# Fitting a nanobody to a Streptomyces SHS2 domain-containing protein

An arginine stands out on this face of the target, an SHS2 domain-containing protein from Streptomyces. It projects from a strand, a positive charge close to valine, leucine and tryptophan side chains. The amino terminus and a proline-containing loop complete the site.

Target sequence: MEVRQAGHSSVPHLTDLRVLAWAPTREECLAQAVQAMTEAIADPASAGPGAATRELDTVIPALRDEDLLLGLAEEFLHWLDAGGEVPVRAEVAAVPGGVRARVRLVRLRTLRTTGPAPVAVTDRGLSIGPAPDGWHCAVTLAV

Starting nanobody: EVQLVESGGGLVQAGGSLRLSCVASGITDDLDLLAWYRQPPGNERDWVATIDLDITVYADSVKGRFTVSRDNAKNTLYLQMNSLEPEDTATYYCWDHHRSIWGQGTLVTVSS

Computed backbone of the complex, before any changes:
């Protein structure tokens, strides 16, 4: 089976946002999911060249892959709620007992917004796992 | 307990169209995270398209020619294939990401 290149997509679904991501590895798939969450609400490319950014490095401790995905979604909501920030770049690496996420955050107000900001994550329809051509994940954010 | 059964394959001339169906039996909730794959003769199985709720994603080689859709009332996933080319010749399989299961496949042959 040929391994599929990384990618993601997000769309409105009823009153929620549905995020789908795929990648050759679990960690790349998680990173794609984070990028899709930002793209559901803003255009990350619309930040000007002088827009202030900050780098953040955090660990998501979890034993189950589903809990890694939920934990990343909860971190996304925390960045948004606490600082009005969204990640415009994400890298994820495996560490003992979880994953390490390294993100570049920008203030949402510096980006062109394209959708409503989510307020919660649900586990309805949550999926993460191997696929014939790599990894897939899907998560729903409530608006 | 869940089974996927593809149908609609056959012989078609280049430039023609076919619609494939994948009936999912044993599912009691809405269909989501389903995909089409294909295996050309003598080659590995390749991804074609994915549908998840309202998200559809296509391989570059089929964009604009193929459309994936679903009918939850019939528990059926569709693949509409237009402007078929000889390189589309393959056995087409549906895949359920949630359950990690394959269908048995349906053969599409595109003659030049």
């Amino acid at each position: 089976m040929e391994v599929r290149q990384a990618g993601h997509s997000s769309v409105p679904h009823l009153t929620d946002l549905r995020v789908l991501a795929w990648a050759p590895t679990r960690e790349e798939c998680l990173a794609q999911a984070v990028q899709a969450m930002t793209e559901a609400i803003a255009d990350p490319a619309s930040a000007g060249p002088g827009a202030a950014t900050r780098e953040l490095d955090t660990v998501i401790p979890a034993l189950r892959d589903e809990d890694l995905l939920l934990g990343l979604a909860e971190e996304f909501l925390h960045w948004l709620d606490a600082g009005g920030e969204v990640p415009v770049r994400a890298e994820v690496a495996a560490v003992p007992g979880g994953v390490r996420a390294r993100v570049r955050l920008v203030r949402l107000r510096t980006l062109r917004t394209t959708g409503p900001a989510p307020v919660a994550v649900t586990d309805r329809g949550l999926s993460i796992g191997p696929a014939p051509d790599g990894w897939h994940c899907a998560v729903t954010l409530a608006v | 307990e869940v089974q996927l059964v593809e149908s609609g394959g056959g012989l078609v001339q280049a430039g023609g169209s076919l619609r494939l169906s994948c009936v999912a039996s044993g599912i009691t909730d809405d269909l989501d995270l389903l995909a089409w794959y294909r295996q050309p003769p003598g080659n590995e199985r390749d991804w074609v398209a994915t549908i998840d709720l309202d998200i559809t994603v296509y391989a570059d080689s089929v964009k604009g020619r193929f459309t994936v859709s679903r009918d939850n009332a019939k528990n059926t996933l569709y693949l509409q294939m237009n402007s078929l080319e000889p390189e589309d010749t393959a056995t087409y399989y549906c895949w359920d990401h949630h359950r990690s299961i394959w269908g048995q496949g349906t053969l599409v042959t595109v003659s030049s």

Residues are numbered sequentially along each chain, not by an antibody scheme. The nanobody's CDR1 and CDR2 meet the strands around that arginine, Arg18, while framework residues and CDR3 gather around target Pro132.

All structures here are computed, and the effect of each substitution is inferred from a predicted interface rather than measured. Each variant is made from, and compared with, the best design so far, the incumbent.

## 1. Aspartate 52 to phenylalanine

Predicted affinity falls when CDR2 aspartate 52 becomes phenylalanine. The ring reaches target Val19, Leu20, Gly125 and Ala138 but gives up the aspartate's salt bridge to Arg18. Binder Asp32 also loses its bridge to that arginine, while Asp54 gains one. The added hydrophobic contact apparently cannot repay this rearrangement.

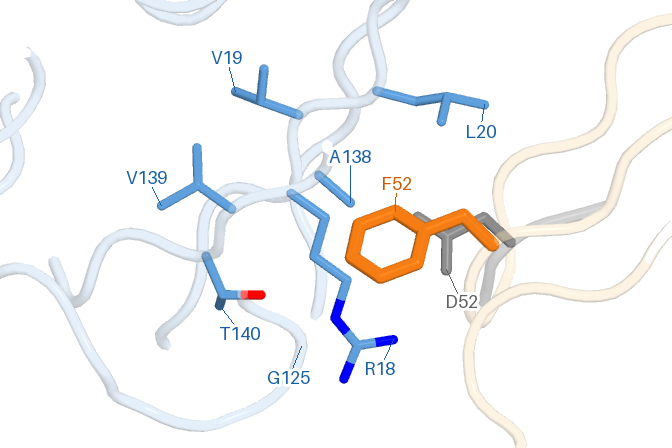
Aspartate 52 to phenylalanine, with the old side chain gray, the new one orange, and target residues including Arg18, Val19, Leu20 and Ala138 blue. Throughout, dashed lines are the polar contacts of just the one model drawn; the discussion ignores those that don't recur across predictions.

## 2. Tryptophan 95 to isoleucine

Changing tryptophan 95 to isoleucine in CDR3 brings a large predicted loss. The indole lies against target Pro132, a favorable pairing of rings that a smaller, branched side chain probably cannot reproduce. The variant has no reliably modelled binding position.

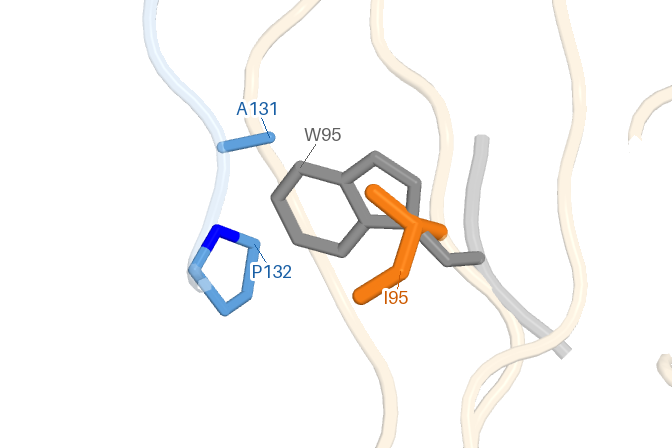
Tryptophan 95 to isoleucine, beside target Ala131 and Pro132.

## 3. Leucine 53 to threonine

Substituting threonine for CDR2 leucine 53 leaves predicted affinity about level, and the incumbent stays. Leucine touches target His13 and Arg18, whereas threonine keeps only Arg18. The salt bridge from binder Asp32 also disappears, so neither it nor this His13 contact looks essential.

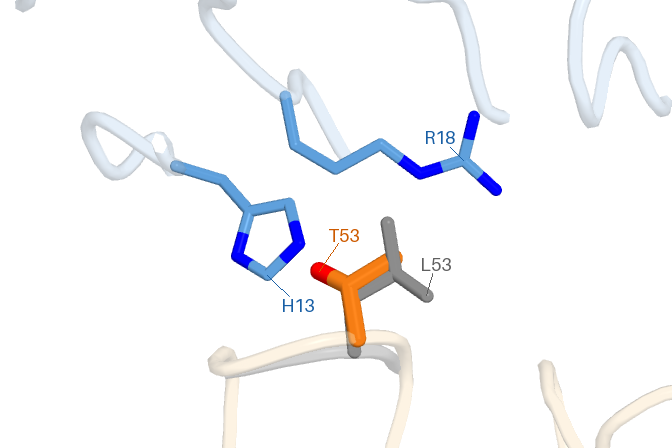
Leucine 53 to threonine, with target His13 and Arg18.

## 4. Leucine 33 to asparagine

In CDR1, leucine 33 to asparagine is expected to hurt badly. Leucine rests against target His136 and Ala138; with asparagine, the nanobody cannot be placed with confidence. The side chains are similar in size, which suggests that a polar amide suits this patch poorly.

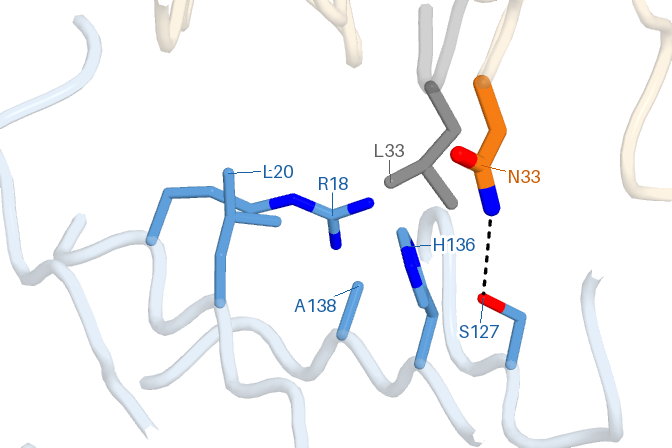
Leucine 33 to asparagine, among target Arg18, Leu20, Ser127, His136 and Ala138.

## 5. Aspartate 32 to asparagine

Changing CDR1 aspartate 32 to asparagine gives a predicted gain, and this variant becomes the incumbent. Aspartate forms a salt bridge with target Arg18, while the neutral amide finds no consistent partner. The contacts do not explain the gain, though binder Asp52 already pairs with that arginine and may make another acid unnecessary.

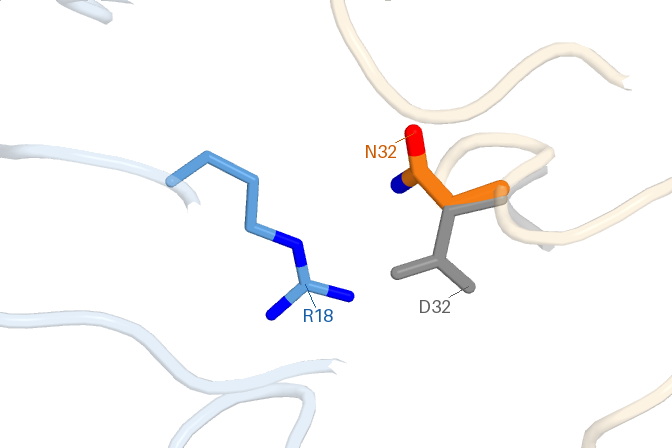
Aspartate 32 to asparagine, with target Arg18.

## 6. Valine 57 to threonine

With CDR2 valine 57 changed to threonine, predicted affinity falls sharply. Threonine keeps valine's contact with target Trp22 and adds a hydrogen bond to Arg4, while binder Leu33 shifts from target Ala138 toward Leu20. These contacts hardly account for the loss; perhaps the hydroxyl is costly to bury beside the indole.

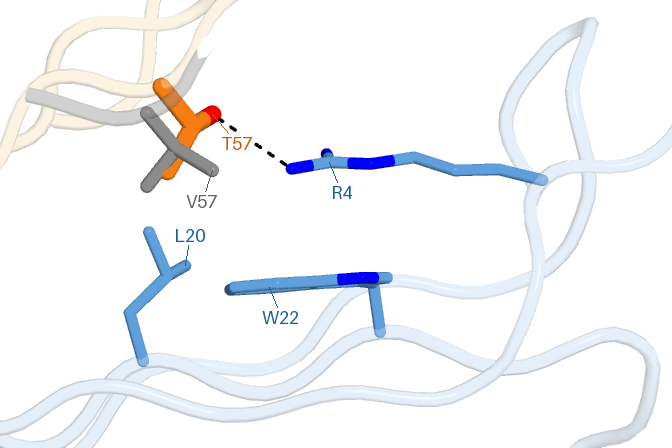
Valine 57 to threonine, near target Arg4, Leu20 and Trp22.

## 7. Histidine 98 to arginine

In CDR3, histidine 98 to arginine is expected to help, and it joins Asn32 in the incumbent. Histidine lies against target Gly125, whereas arginine only grazes Ser127. No salt bridge appears, and so light a contact leaves the gain unexplained.

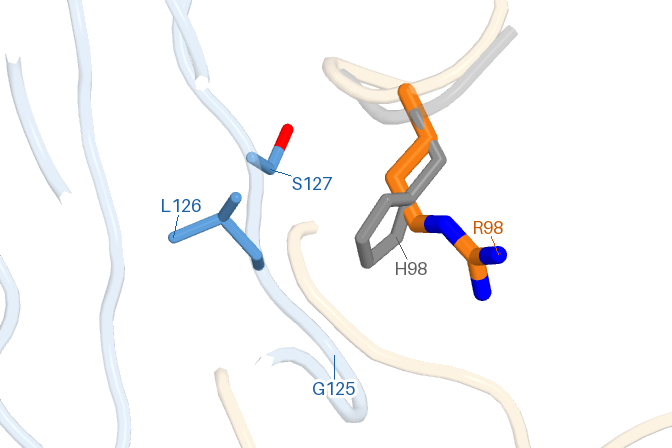
Histidine 98 to arginine, alongside target Gly125, Leu126 and Ser127.

## 8. Histidine 97 to threonine

Changing the neighboring histidine 97 to threonine produces a large predicted loss. Both side chains touch target His136, so the partner alone says little. Possibly the imidazole offers a broad ring-to-ring fit that the short threonine cannot.

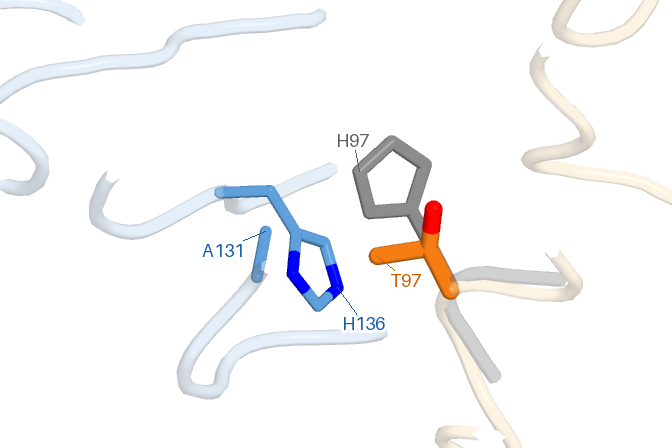
Histidine 97 to threonine, with target Ala131 and His136.

## 9. Aspartate 54 to glutamate

Lengthening CDR2 aspartate 54 to glutamate leaves predicted affinity essentially unchanged, so aspartate stays. In the incumbent it forms a hydrogen bond with target His13, while glutamate leans against Val11 instead. That bond seems dispensable, at least when the charge is kept.

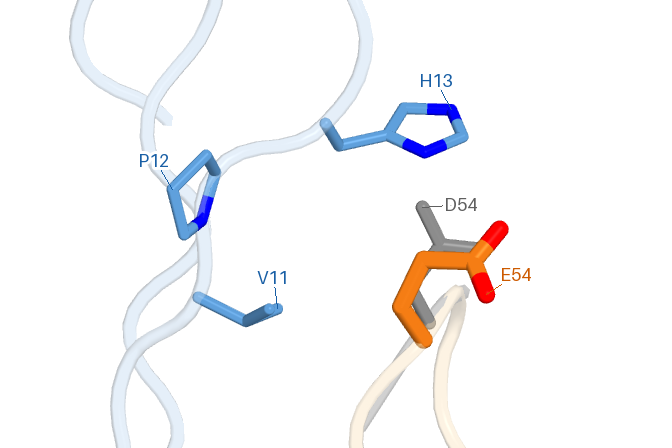
Aspartate 54 to glutamate, beside target Val11, Pro12 and His13.

## 10. Leucine 53 to asparagine

Leucine 53 to asparagine is expected to hurt. Leucine's contact with target His13 goes, and the amide only brushes Arg18. Since threonine keeps the Arg18 contact and is tolerated in the starting design, packing against the arginine seems to be this position's main contribution.

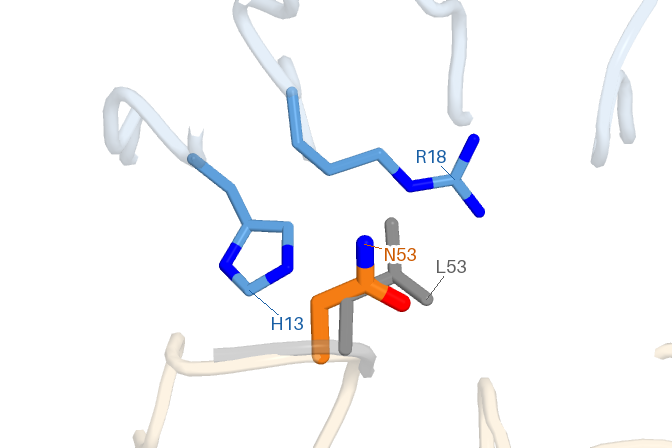
Leucine 53 to asparagine, with target His13 and Arg18.

## 11. Aspartate 54 to leucine

On changing aspartate 54 to leucine, predicted affinity falls. Like glutamate, leucine exchanges the hydrogen bond to target His13 for contact with Val11. Their different outcomes suggest that negative charge, or at least polarity, matters here.

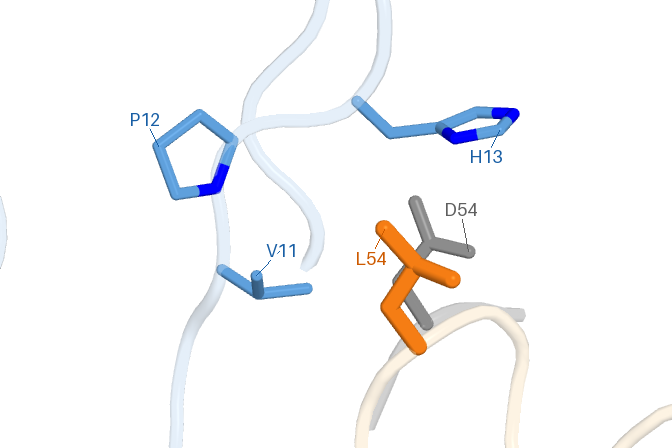
Aspartate 54 to leucine, beside target Val11, Pro12 and His13.

## 12. Leucine 33 to valine

Shortening leucine 33 to valine brings a predicted loss. The incumbent's leucine touches target Ala138, whereas valine meets Leu20. Some contacts form elsewhere, but binder Tyr37 and Arg45 leave target Met1, and binder Asp54 loses its hydrogen bond. The shorter side chain may change how the whole nanobody sits.

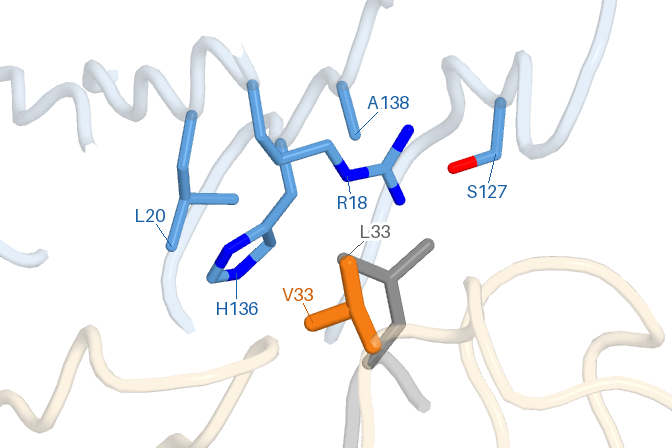
Leucine 33 to valine, among target Arg18, Leu20, Ser127, His136 and Ala138.

## 13. Isoleucine 55 to valine

Trimming CDR2 isoleucine 55 to valine makes predicted affinity fall steeply. Isoleucine spans target Ser9, Val11, Arg18 and Leu20, and valine reaches all but Ser9. Such a cost for a single carbon suggests a closely fitted space that needs filling.

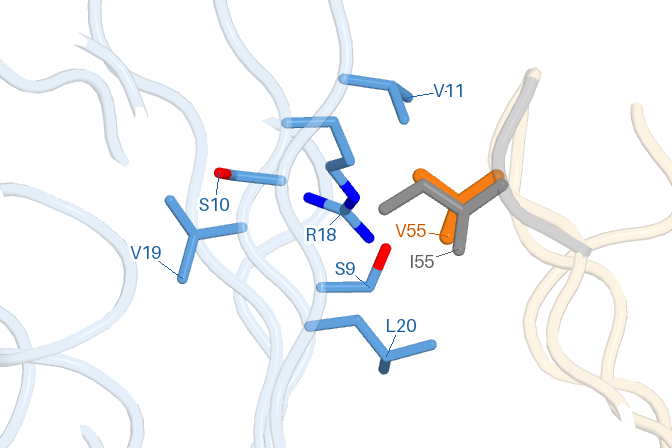
Isoleucine 55 to valine, with target residues including Ser9, Val11, Arg18 and Leu20.

## 14. Isoleucine 55 to proline

Isoleucine 55 to proline is expected to hurt severely. In place of isoleucine's fit across the target strands, there is no dependable model of the complex. Proline has less reach, as valine does, and may also distort CDR2 by constraining its backbone.

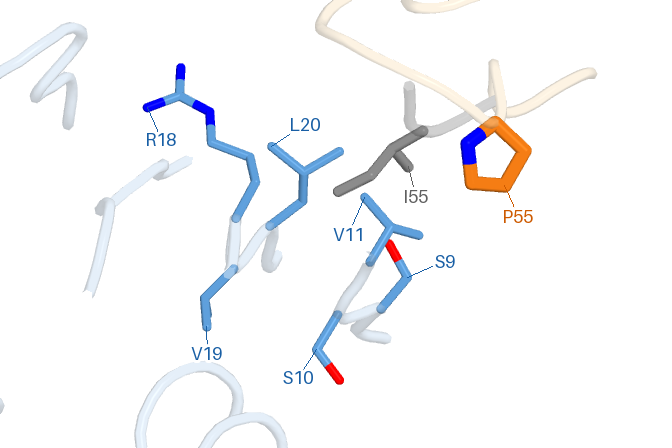
Isoleucine 55 to proline, with target residues including Ser9, Val11, Arg18 and Leu20.

## 15. Leucine 33 to tyrosine

Enlarging leucine 33 to tyrosine gives a large predicted loss. Tyrosine leaves target Ala138 for Leu20, Ser127 and His136, and forms a hydrogen bond to the Cys137 backbone. Taken with asparagine and valine, this suggests that leucine's shape and nonpolar character matter more than extra contacts.

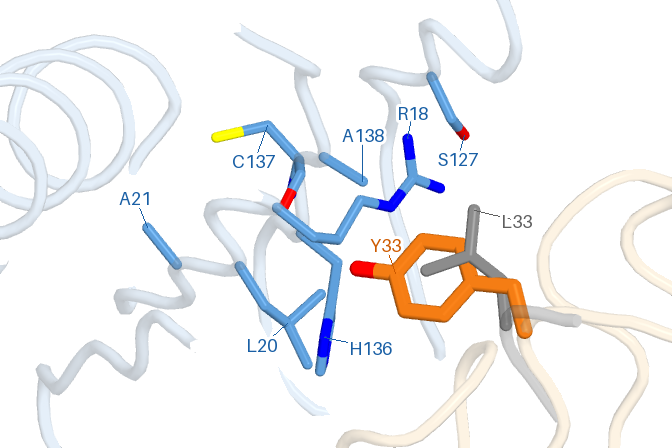
Leucine 33 to tyrosine, with target residues including Leu20, Ser127, His136, Cys137 and Ala138.

## 16. Threonine 50 to valine

When CDR2 threonine 50 becomes valine, predicted affinity falls a long way. Threonine skims target Arg4 and Leu20, and valine skims only Arg4. Binder Tyr37 and Arg45 also part from target Met1, and binder Asp54 from target His13. With so little direct contact, the hydroxyl may act by supporting the nanobody's own conformation.

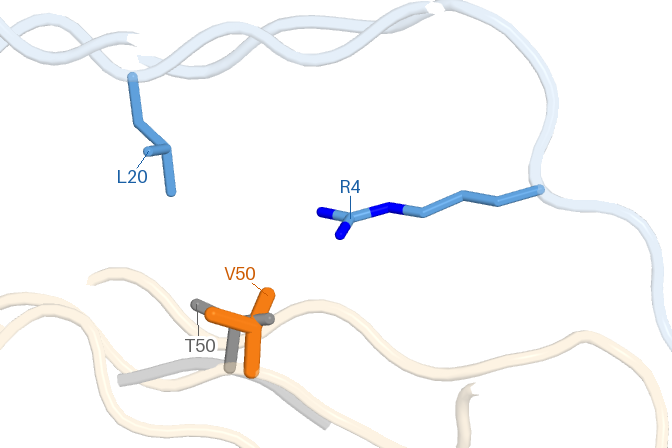
Threonine 50 to valine, near target Arg4 and Leu20.

## What the target wants from a binder

The best design carries aspartate 32 to asparagine and histidine 98 to arginine. It shows a predicted gain over the start, and its interface is modelled with confidence.

Final nanobody: EVQLVESGGGLVQAGGSLRLSCVASGITDDLNLLAWYRQPPGNERDWVATIDLDITVYADSVKGRFTVSRDNAKNTLYLQMNSLEPEDTATYYCWDHRRSIWGQGTLVTVSS

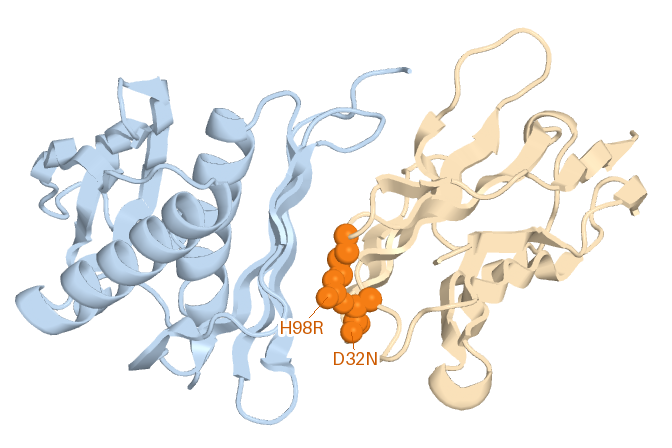
The whole final complex, with the target pale blue, the binder pale orange, and the substituted side chains Asn32 and Arg98 as orange spheres.

The predictions favor closely fitted nonpolar side chains over the target's strands: binder Ile55 reaching from target Ser9 to Leu20, Leu33 against target Ala138, and Val57 against target Trp22. They also favor rings in CDR3, with Trp95 on target Pro132 and His97 on target His136. Framework Tyr37, Arg45, Trp47 and Trp102 cover the target's loops, although no variant tests them.

Around target Arg18, the preferred binder has aspartate at 52 for the salt bridge, leucine or threonine at 53 for packing, and an acid at 54. Neutral asparagine is favored at 32, arginine at 98 and threonine at 50, though none makes much direct contact.

The predictions argue against adding polarity at 33 or 57, resizing 33, shortening 55, removing the rings at 95 or 97, or putting hydrophobic side chains at 50, 52 or 54. On this surface, a new contact or hydrogen bond is not enough to expect tighter binding.